# Shaping a nanobody against a Clostridium YopX family protein

The starting design is a 117-residue nanobody whose three binding loops, CDR1 to CDR3, rest on strands and loops of a YopX family protein from Clostridium.

Target sequence: MSRFKFRIWDNANLKMYNKAIVGNFPETVPMVLIEGNWLHIEPKLCEVMQCTGIKDINKQFIYEGDICEVTYCNFDGKPYDNSLIREVKWKSSSYRLCENYCGTELSSSLTTKDIFSVKVIGNIYEGIKDEFYKSVSKC

Starting nanobody: QVQLVESGGGLVQPGGSLRLSCAASRSSLDVLLMGWYRQAPGKERESVASHMGYDLTDYADSVKGRFTISRDNAKNTVYLQMNSLKPEDTAVYYCTTKDFDRDERSWGQGTQVTVSS

Predicted complex (target, then binder):
Amino acid sequence: MSRFKFRIWDNANLKMYNKAIVGNFPETVPMVLIEGNWLHIEPKLCEVMQCTGIKDINKQFIYEGDICEVTYCNFDGKPYDNSLIREVKWKSSSYRLCENYCGTELSSSLTTKDIFSVKVIGNIYEGIKDEFYKSVSKC
Amino acid sequence: QVQLVESGGGLVQPGGSLRLSCAASRSSLDVLLMGWYRQAPGKERESVASHMGYDLTDYADSVKGRFTISRDNAKNTVYLQMNSLKPEDTAVYYCTTKDFDRDERSWGQGTQVTVSS
Repeated sequence: MSRFKFRIWDNANLKMYNKAIVGNFPETVPMVLIEGNWLHIEPKLCEVMQCTGIKDINKQFIYEGDICEVTYCNFDGKPYDNSLIREVKWKSSSYRLCENYCGTELSSSLTTKDIFSVKVIGNIYEGIKDEFYKSVSKC
Repeated sequence: QVQLVESGGGLVQPGGSLRLSCAASRSSLDVLLMGWYRQAPGKERESVASHMGYDLTDYADSVKGRFTISRDNAKNTVYLQMNSLKPEDTAVYYCTTKDFDRDERSWGQGTQVTVSS
């Protein structure tokens, strides 16, 4: 069940853990695998990101907090020539592709049929590594 | 349901300019795709221009370089600047939107653009 996969960002050590589980008793209990051992991380010291269950164009699972290059279709079902850069968020009881521009946020469902393609290009904690995308600032 | 209010149509001479505007009634910022279609007498409705997100645009080949679509996202308003108008641009111009979450398309009432000597 791909939706029960997690990754955890450790705010204290600035490190992403891709081998993670989340328990729920007595409270949310995030755990990461370190040197063969499952260790608790204090919930206030980390950020838990759930897998959406959806794969990008490269067959990689999309997670909360991912930054994606998104190509949408126009009214005629044809892809636009350029793409949008959007963050994956849990919002309005769904996973959404969100873009904030000058204090205004626009979003679409991650599963809308009007998406031609989605490509994960980074995440909000580790940033975007490709210099091509880093040059796009509108405010 | 989104309501669309169009304005800016009229009569203009060849080579002239007009600016159409279309305001969406919802204050929601989730209206992602807005655009313009047109229908000339005896013809089917055709796409003219579309605007997605903050800066994605697309144009029919017949209007590229002459028409510019823009959007004020704070007001949910799209504009069509029409320059170098030709008689073949004479049509009723319709504003349209698509709500991706509900898969719903909405249309304005249309505004007449007439290009003639």

Residues are numbered sequentially along each chain, not by an antibody scheme. Binder L33, Y37, S50, T96, K98 and R105 surround target F75. CDR1 also lies along target L106 to S108, CDR2 covers target Y80 and its neighbours, and CDR3 forms salt bridges with target R96, K113 and D114.

All structures and binding effects here are computed, not measured. Each mutant carries swaps in the binder and is compared with the template, the best design so far.

## 1. Y54V+D55W

Problem: In CDR2, Y54 leans on target E99 and Y101, and D55 forms a salt bridge with target K138. What does Y54V+D55W do?

Solution: The mutant performs about like the template in silico. V54 keeps the tyrosine's partners, while W55 gives up the bridge to lie against target N82 and L84. The new packing may offset the loss, or neither may matter much.

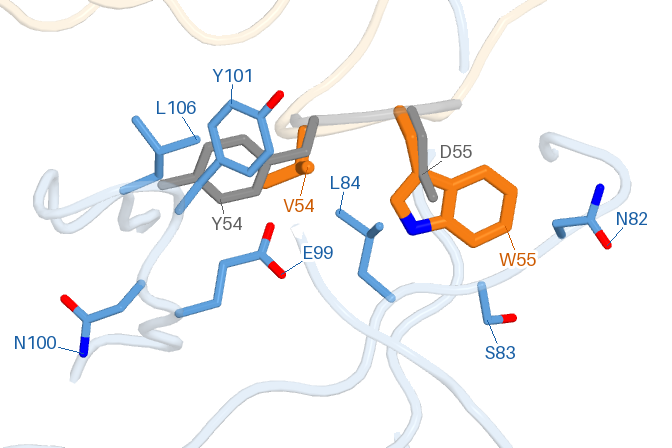
Y54V+D55W near target L84, E99 and Y101, with old side chains gray, new ones orange and target residues blue. Each close-up shows one of several predicted models, with close polar atoms joined by dashes; a bond that most other predictions lack is treated as absent in the text.

## 2. L29I+Y54D

Problem: L29 in CDR1 has no steady partner, whereas Y54 touches target E99 and Y101. How does L29I+Y54D fare?

Solution: Predicted binding is essentially unchanged. I29 is equally unengaged, D54 touches only target Y101, and binder D55 loses its bridge. The tyrosine ring appears dispensable.

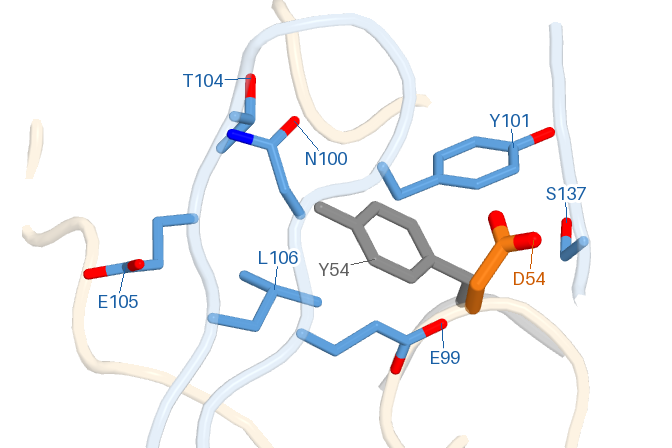
Y54D beside target E99 and Y101.

## 3. D58N+R105K

Problem: D58 in CDR2 hydrogen-bonds to target N74 and rests on target Y80, while R105 in CDR3 touches target F75. What follows from D58N+R105K?

Solution: This mutant is expected to be a far weaker binder. The packing survives, but the bond to target N74 disappears, as does the one from binder Y37 to target D76. Those bonds may secure the F75 loop, though either swap could be responsible.

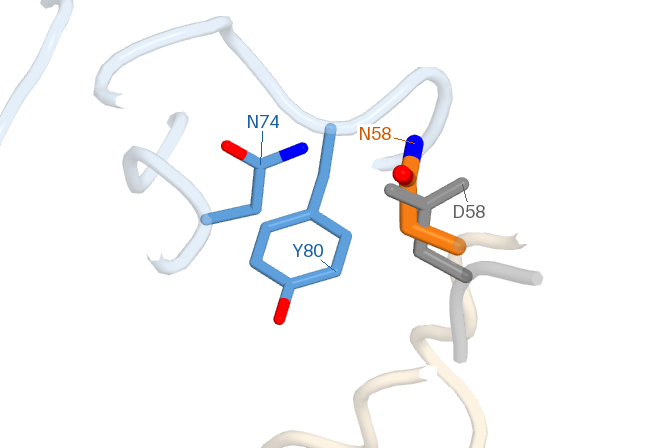
D58N beside target N74 and Y80.

## 4. L33I

Problem: L33 in CDR1 sits against target N74 and F75. Does moving its branch point with L33I matter?

Solution: In silico, it makes little difference. I33 keeps both partners and adds target Y80, while binder L32 slips off target L106 and S108. Either aliphatic shape seems to suit position 33.

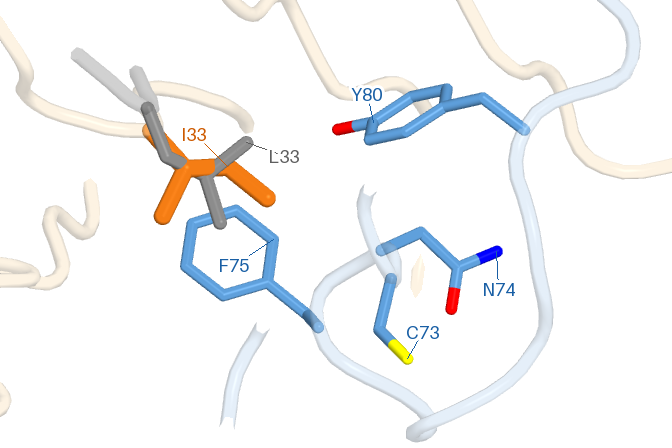
L33I among target N74, F75 and Y80.

## 5. H51W

Problem: H51 in CDR2 only grazes target Y80. What happens with H51W?

Solution: The mutant underperforms in silico. W51 is just as remote, and binder L32 leaves target L106. The contacts explain little, but the bulkier ring may disturb the nanobody's own packing.

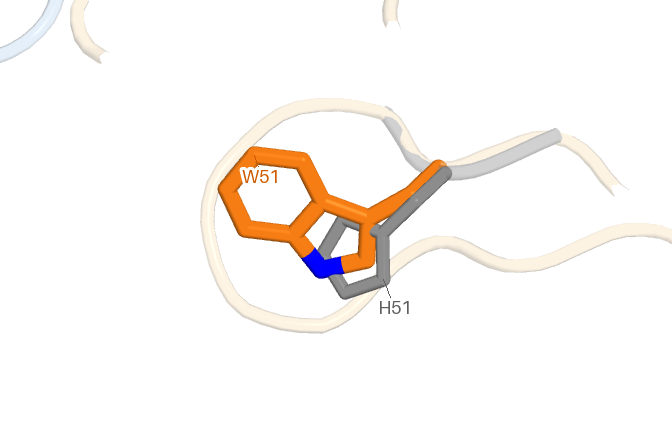
H51W, with no target residue near enough to be drawn.

## 6. G35D

Problem: G35 in CDR1 has only a faint contact with target F75. How does G35D compare?

Solution: A weaker binder is expected. D35 finds no steady partner, binder L33 and T96 lose target F75, and binder Y37 loses its bond to target D76. Glycine probably leaves room for the phenyl ring, which a carboxylate would crowd.

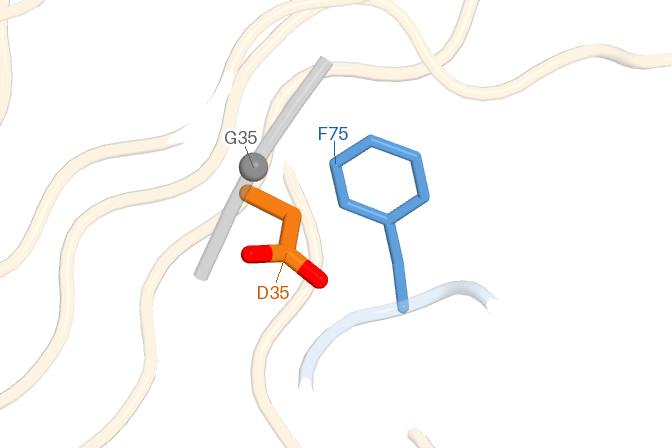
G35D next to target F75.

## 7. Y54W+D101W

Problem: Y54 touches target E99 and Y101. In CDR3, D101 forms a salt bridge with target R96 and bonds to the backbone of target S109. What does Y54W+D101W bring?

Solution: It underperforms the template in silico. W54 keeps the same partners, while W101 replaces its polar links with packing on target S92, S94 and R96. Losing those links is a plausible cause, although neither swap is tested alone.

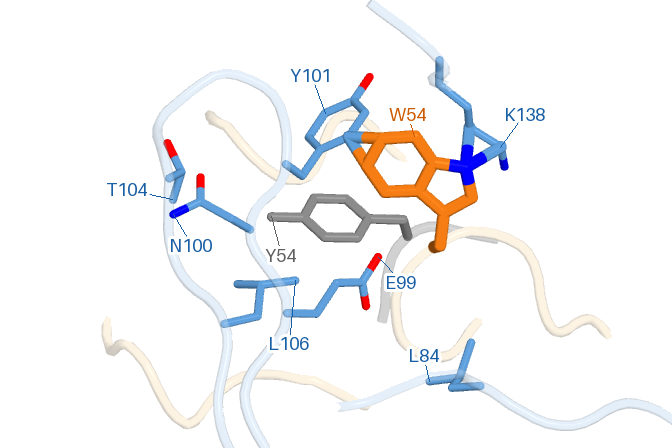
Y54W near target E99, Y101 and L106.

## 8. Y54Q+T96R

Problem: T96 in CDR3 borders target F75, and Y54 meets target E99 and Y101. What is the effect of Y54Q+T96R?

Solution: The result is expected to be a weaker binder. Q54 retains only target Y101. Binder R96 still touches target F75, but binder F100 loses target T112 and binder D55 loses its bridge. A long, charged side chain may fit poorly beside the phenyl ring.

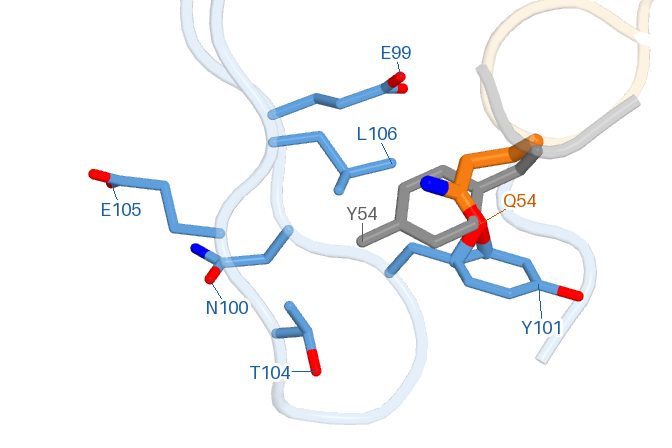
Y54Q near target E99 and Y101.

## 9. Y54Q

Problem: With T96 left in place, what does Y54Q alone do to the position facing target E99 and Y101?

Solution: Mutant and template are about level in silico. Q54 again touches only target Y101, and the D55 bridge again goes. This points to T96R as the cause of the previous decline.

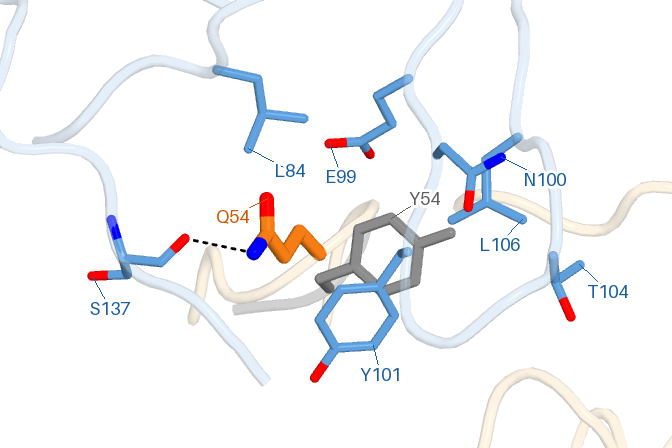
Y54Q with target L84, E99 and Y101.

## 10. Y54H

Problem: Y54 lies against target E99 and Y101 without a hydrogen bond. What changes with Y54H?

Solution: The mutant outperforms in silico and becomes the template. H54 keeps both contacts and hydrogen-bonds to target E99, which no earlier replacement does. Its compact ring probably places a donor where the carboxylate can accept it. The gain comes despite losing the D55 bridge.

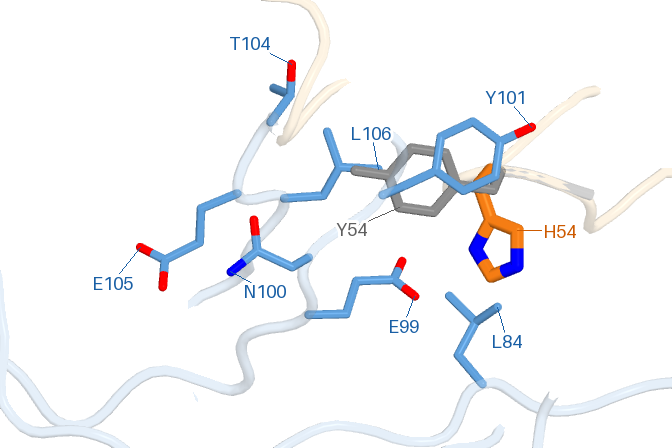
Y54H beside target E99 and Y101.

## 11. D30P+M52Y

Problem: In the new template, D30 in CDR1 touches target L106, and M52 in CDR2 rests on target Y72 and Y80. How does D30P+M52Y perform?

Solution: It is expected to be a stronger binder, and both swaps carry forward. P30 has no steady partner. Y52 keeps the aromatic neighbours, reaches target L84 and R86, and hydrogen-bonds to that arginine. A ring with a polar tip seems well matched here, though proline may also help by stiffening CDR1.

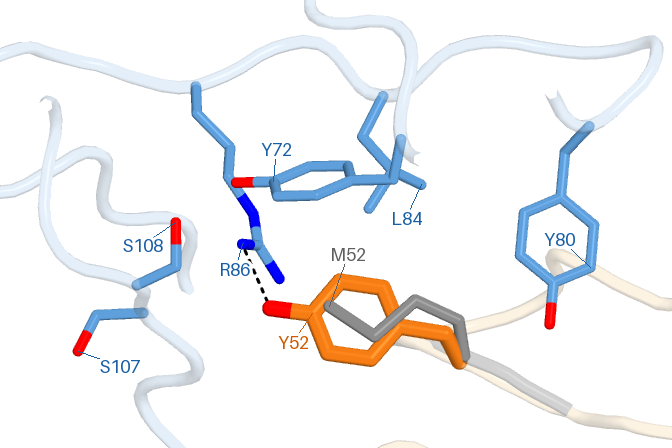
M52Y among target Y72, Y80, L84 and R86.

## 12. D103N

Problem: D103 in CDR3 pairs with target K113 but lies near the like-charged target D114. What does removing its charge with D103N do?

Solution: Expected binding stays about the same, so the template stands. N103 only brushes target K113. The lost attraction and relieved repulsion may cancel.

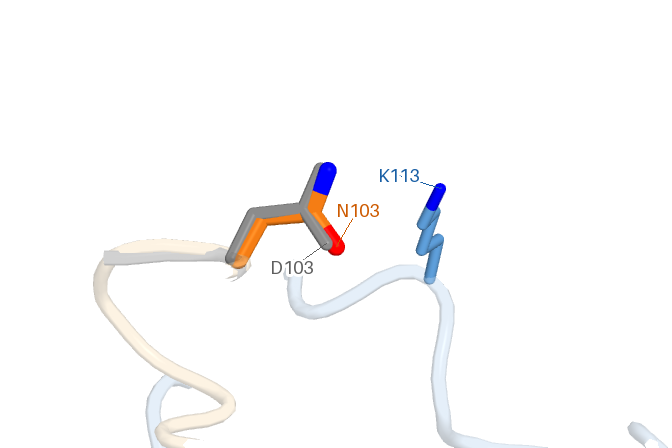
D103N next to target K113.

## 13. H54P+K98R

Problem: H54 bonds to target E99 and touches target L84 and Y101. K98 in CDR3 lies on target F75 and pairs with target D114, close to the like-charged target K113. What comes of H54P+K98R?

Solution: In silico, the mutant underperforms. P54 packs broadly but cannot donate a hydrogen bond. R98 keeps the salt bridge yet leaves target F75, and binder Y52 loses its bond to target R86. Either swap could contribute.

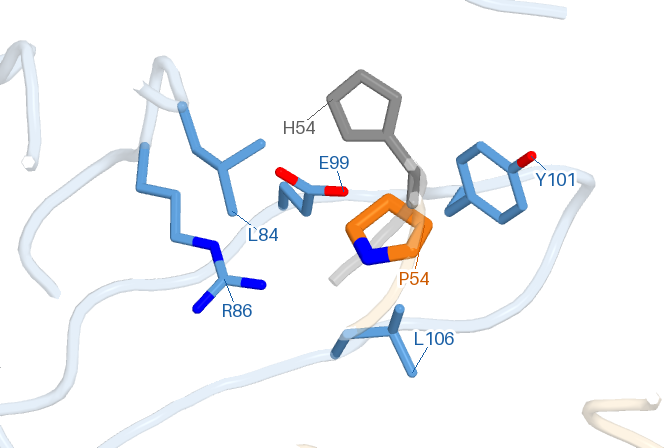
H54P among target L84, E99, Y101 and L106.

## 14. K98R+D103G

Problem: K98 contacts target F75 and D114, and D103 pairs with target K113. Where does K98R+D103G lead?

Solution: This too is expected to be a weaker binder. R98 keeps both partners and adds a bond to the backbone of target F75, while G103 hardly reaches target K113. Binder Y52 again loses its bond to target R86. Arginine, common to both mutants, may shift the pose, but it is never tested alone.

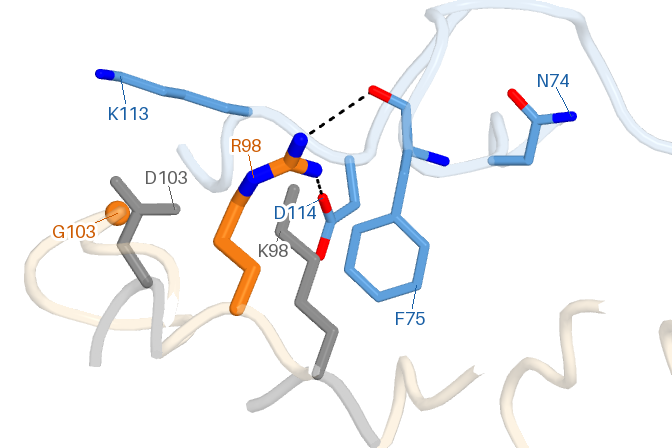
K98R+D103G near target F75, K113 and D114.

## 15. V31A+F100L

Problem: V31 in CDR1 has no steady partner, and F100 in CDR3 touches target Y72 and D114. How does V31A+F100L turn out?

Solution: It outperforms in silico and takes over as the template. A31 meets target S108, and L100 keeps its partners while its backbone bonds to target T112. Binder P30 and Y52 gain bonds to the backbone of target S107, and framework N73 reaches target L106. Together, the smaller side chains may let the loops settle closer.

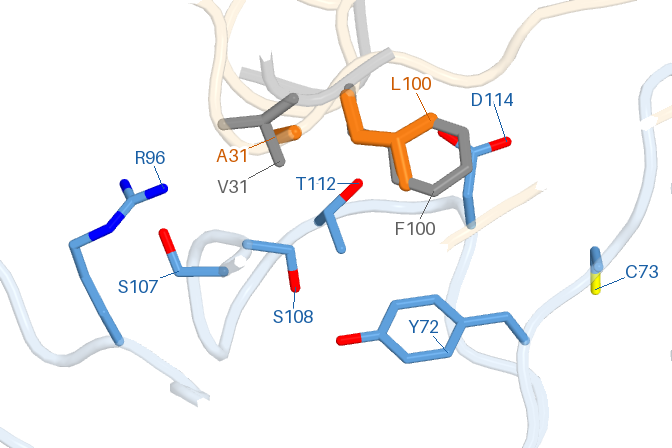
V31A+F100L near target Y72, S108, T112 and D114.

## 16. S50M

Problem: S50 in CDR2 touches target F75 and hydrogen-bonds to target Y80. What does S50M do?

Solution: A much weaker binder is expected, and the template stays. The predicted pose is too uncertain to assign contacts. Methionine lacks the hydroxyl and is probably too long for this spot.

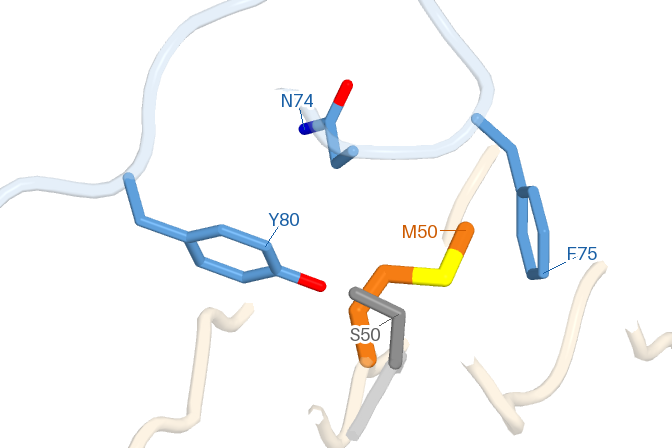
S50M near target N74, F75 and Y80.

## What the target wants

The best design carries D30P+V31A+M52Y+Y54H+F100L. It has a confidently predicted interface and is expected to be a far stronger binder than the start.

Final nanobody: QVQLVESGGGLVQPGGSLRLSCAASRSSLPALLMGWYRQAPGKERESVASHYGHDLTDYADSVKGRFTISRDNAKNTVYLQMNSLKPEDTAVYYCTTKDLDRDERSWGQGTQVTVSS

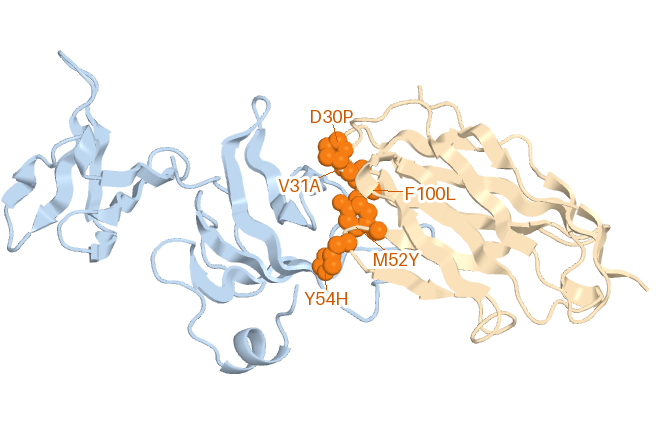
The final complex, with the target pale blue, the binder pale orange and side chains that differ from the start as orange spheres.

The predictions favor a snug seat for target F75, with leucine or isoleucine at binder position 33 and small residues at G35, S50 and T96. Bulk or charge at those small positions is best avoided, as is tryptophan at 51. Hydrogen bonds from binder Y37, S50 and D58 to target D76, Y80 and N74 appear to hold this region.

They also favor histidine at binder 54 to bond with target E99. On the evidence of paired swaps, they prefer tyrosine at 52 to reach target R86, proline and alanine at 30 and 31, and leucine at 100. Binder K98 and D101, facing target D114 and R96, look worth keeping, as does R105 beside target F75, while the salt bridges from D55 and D103 seem optional.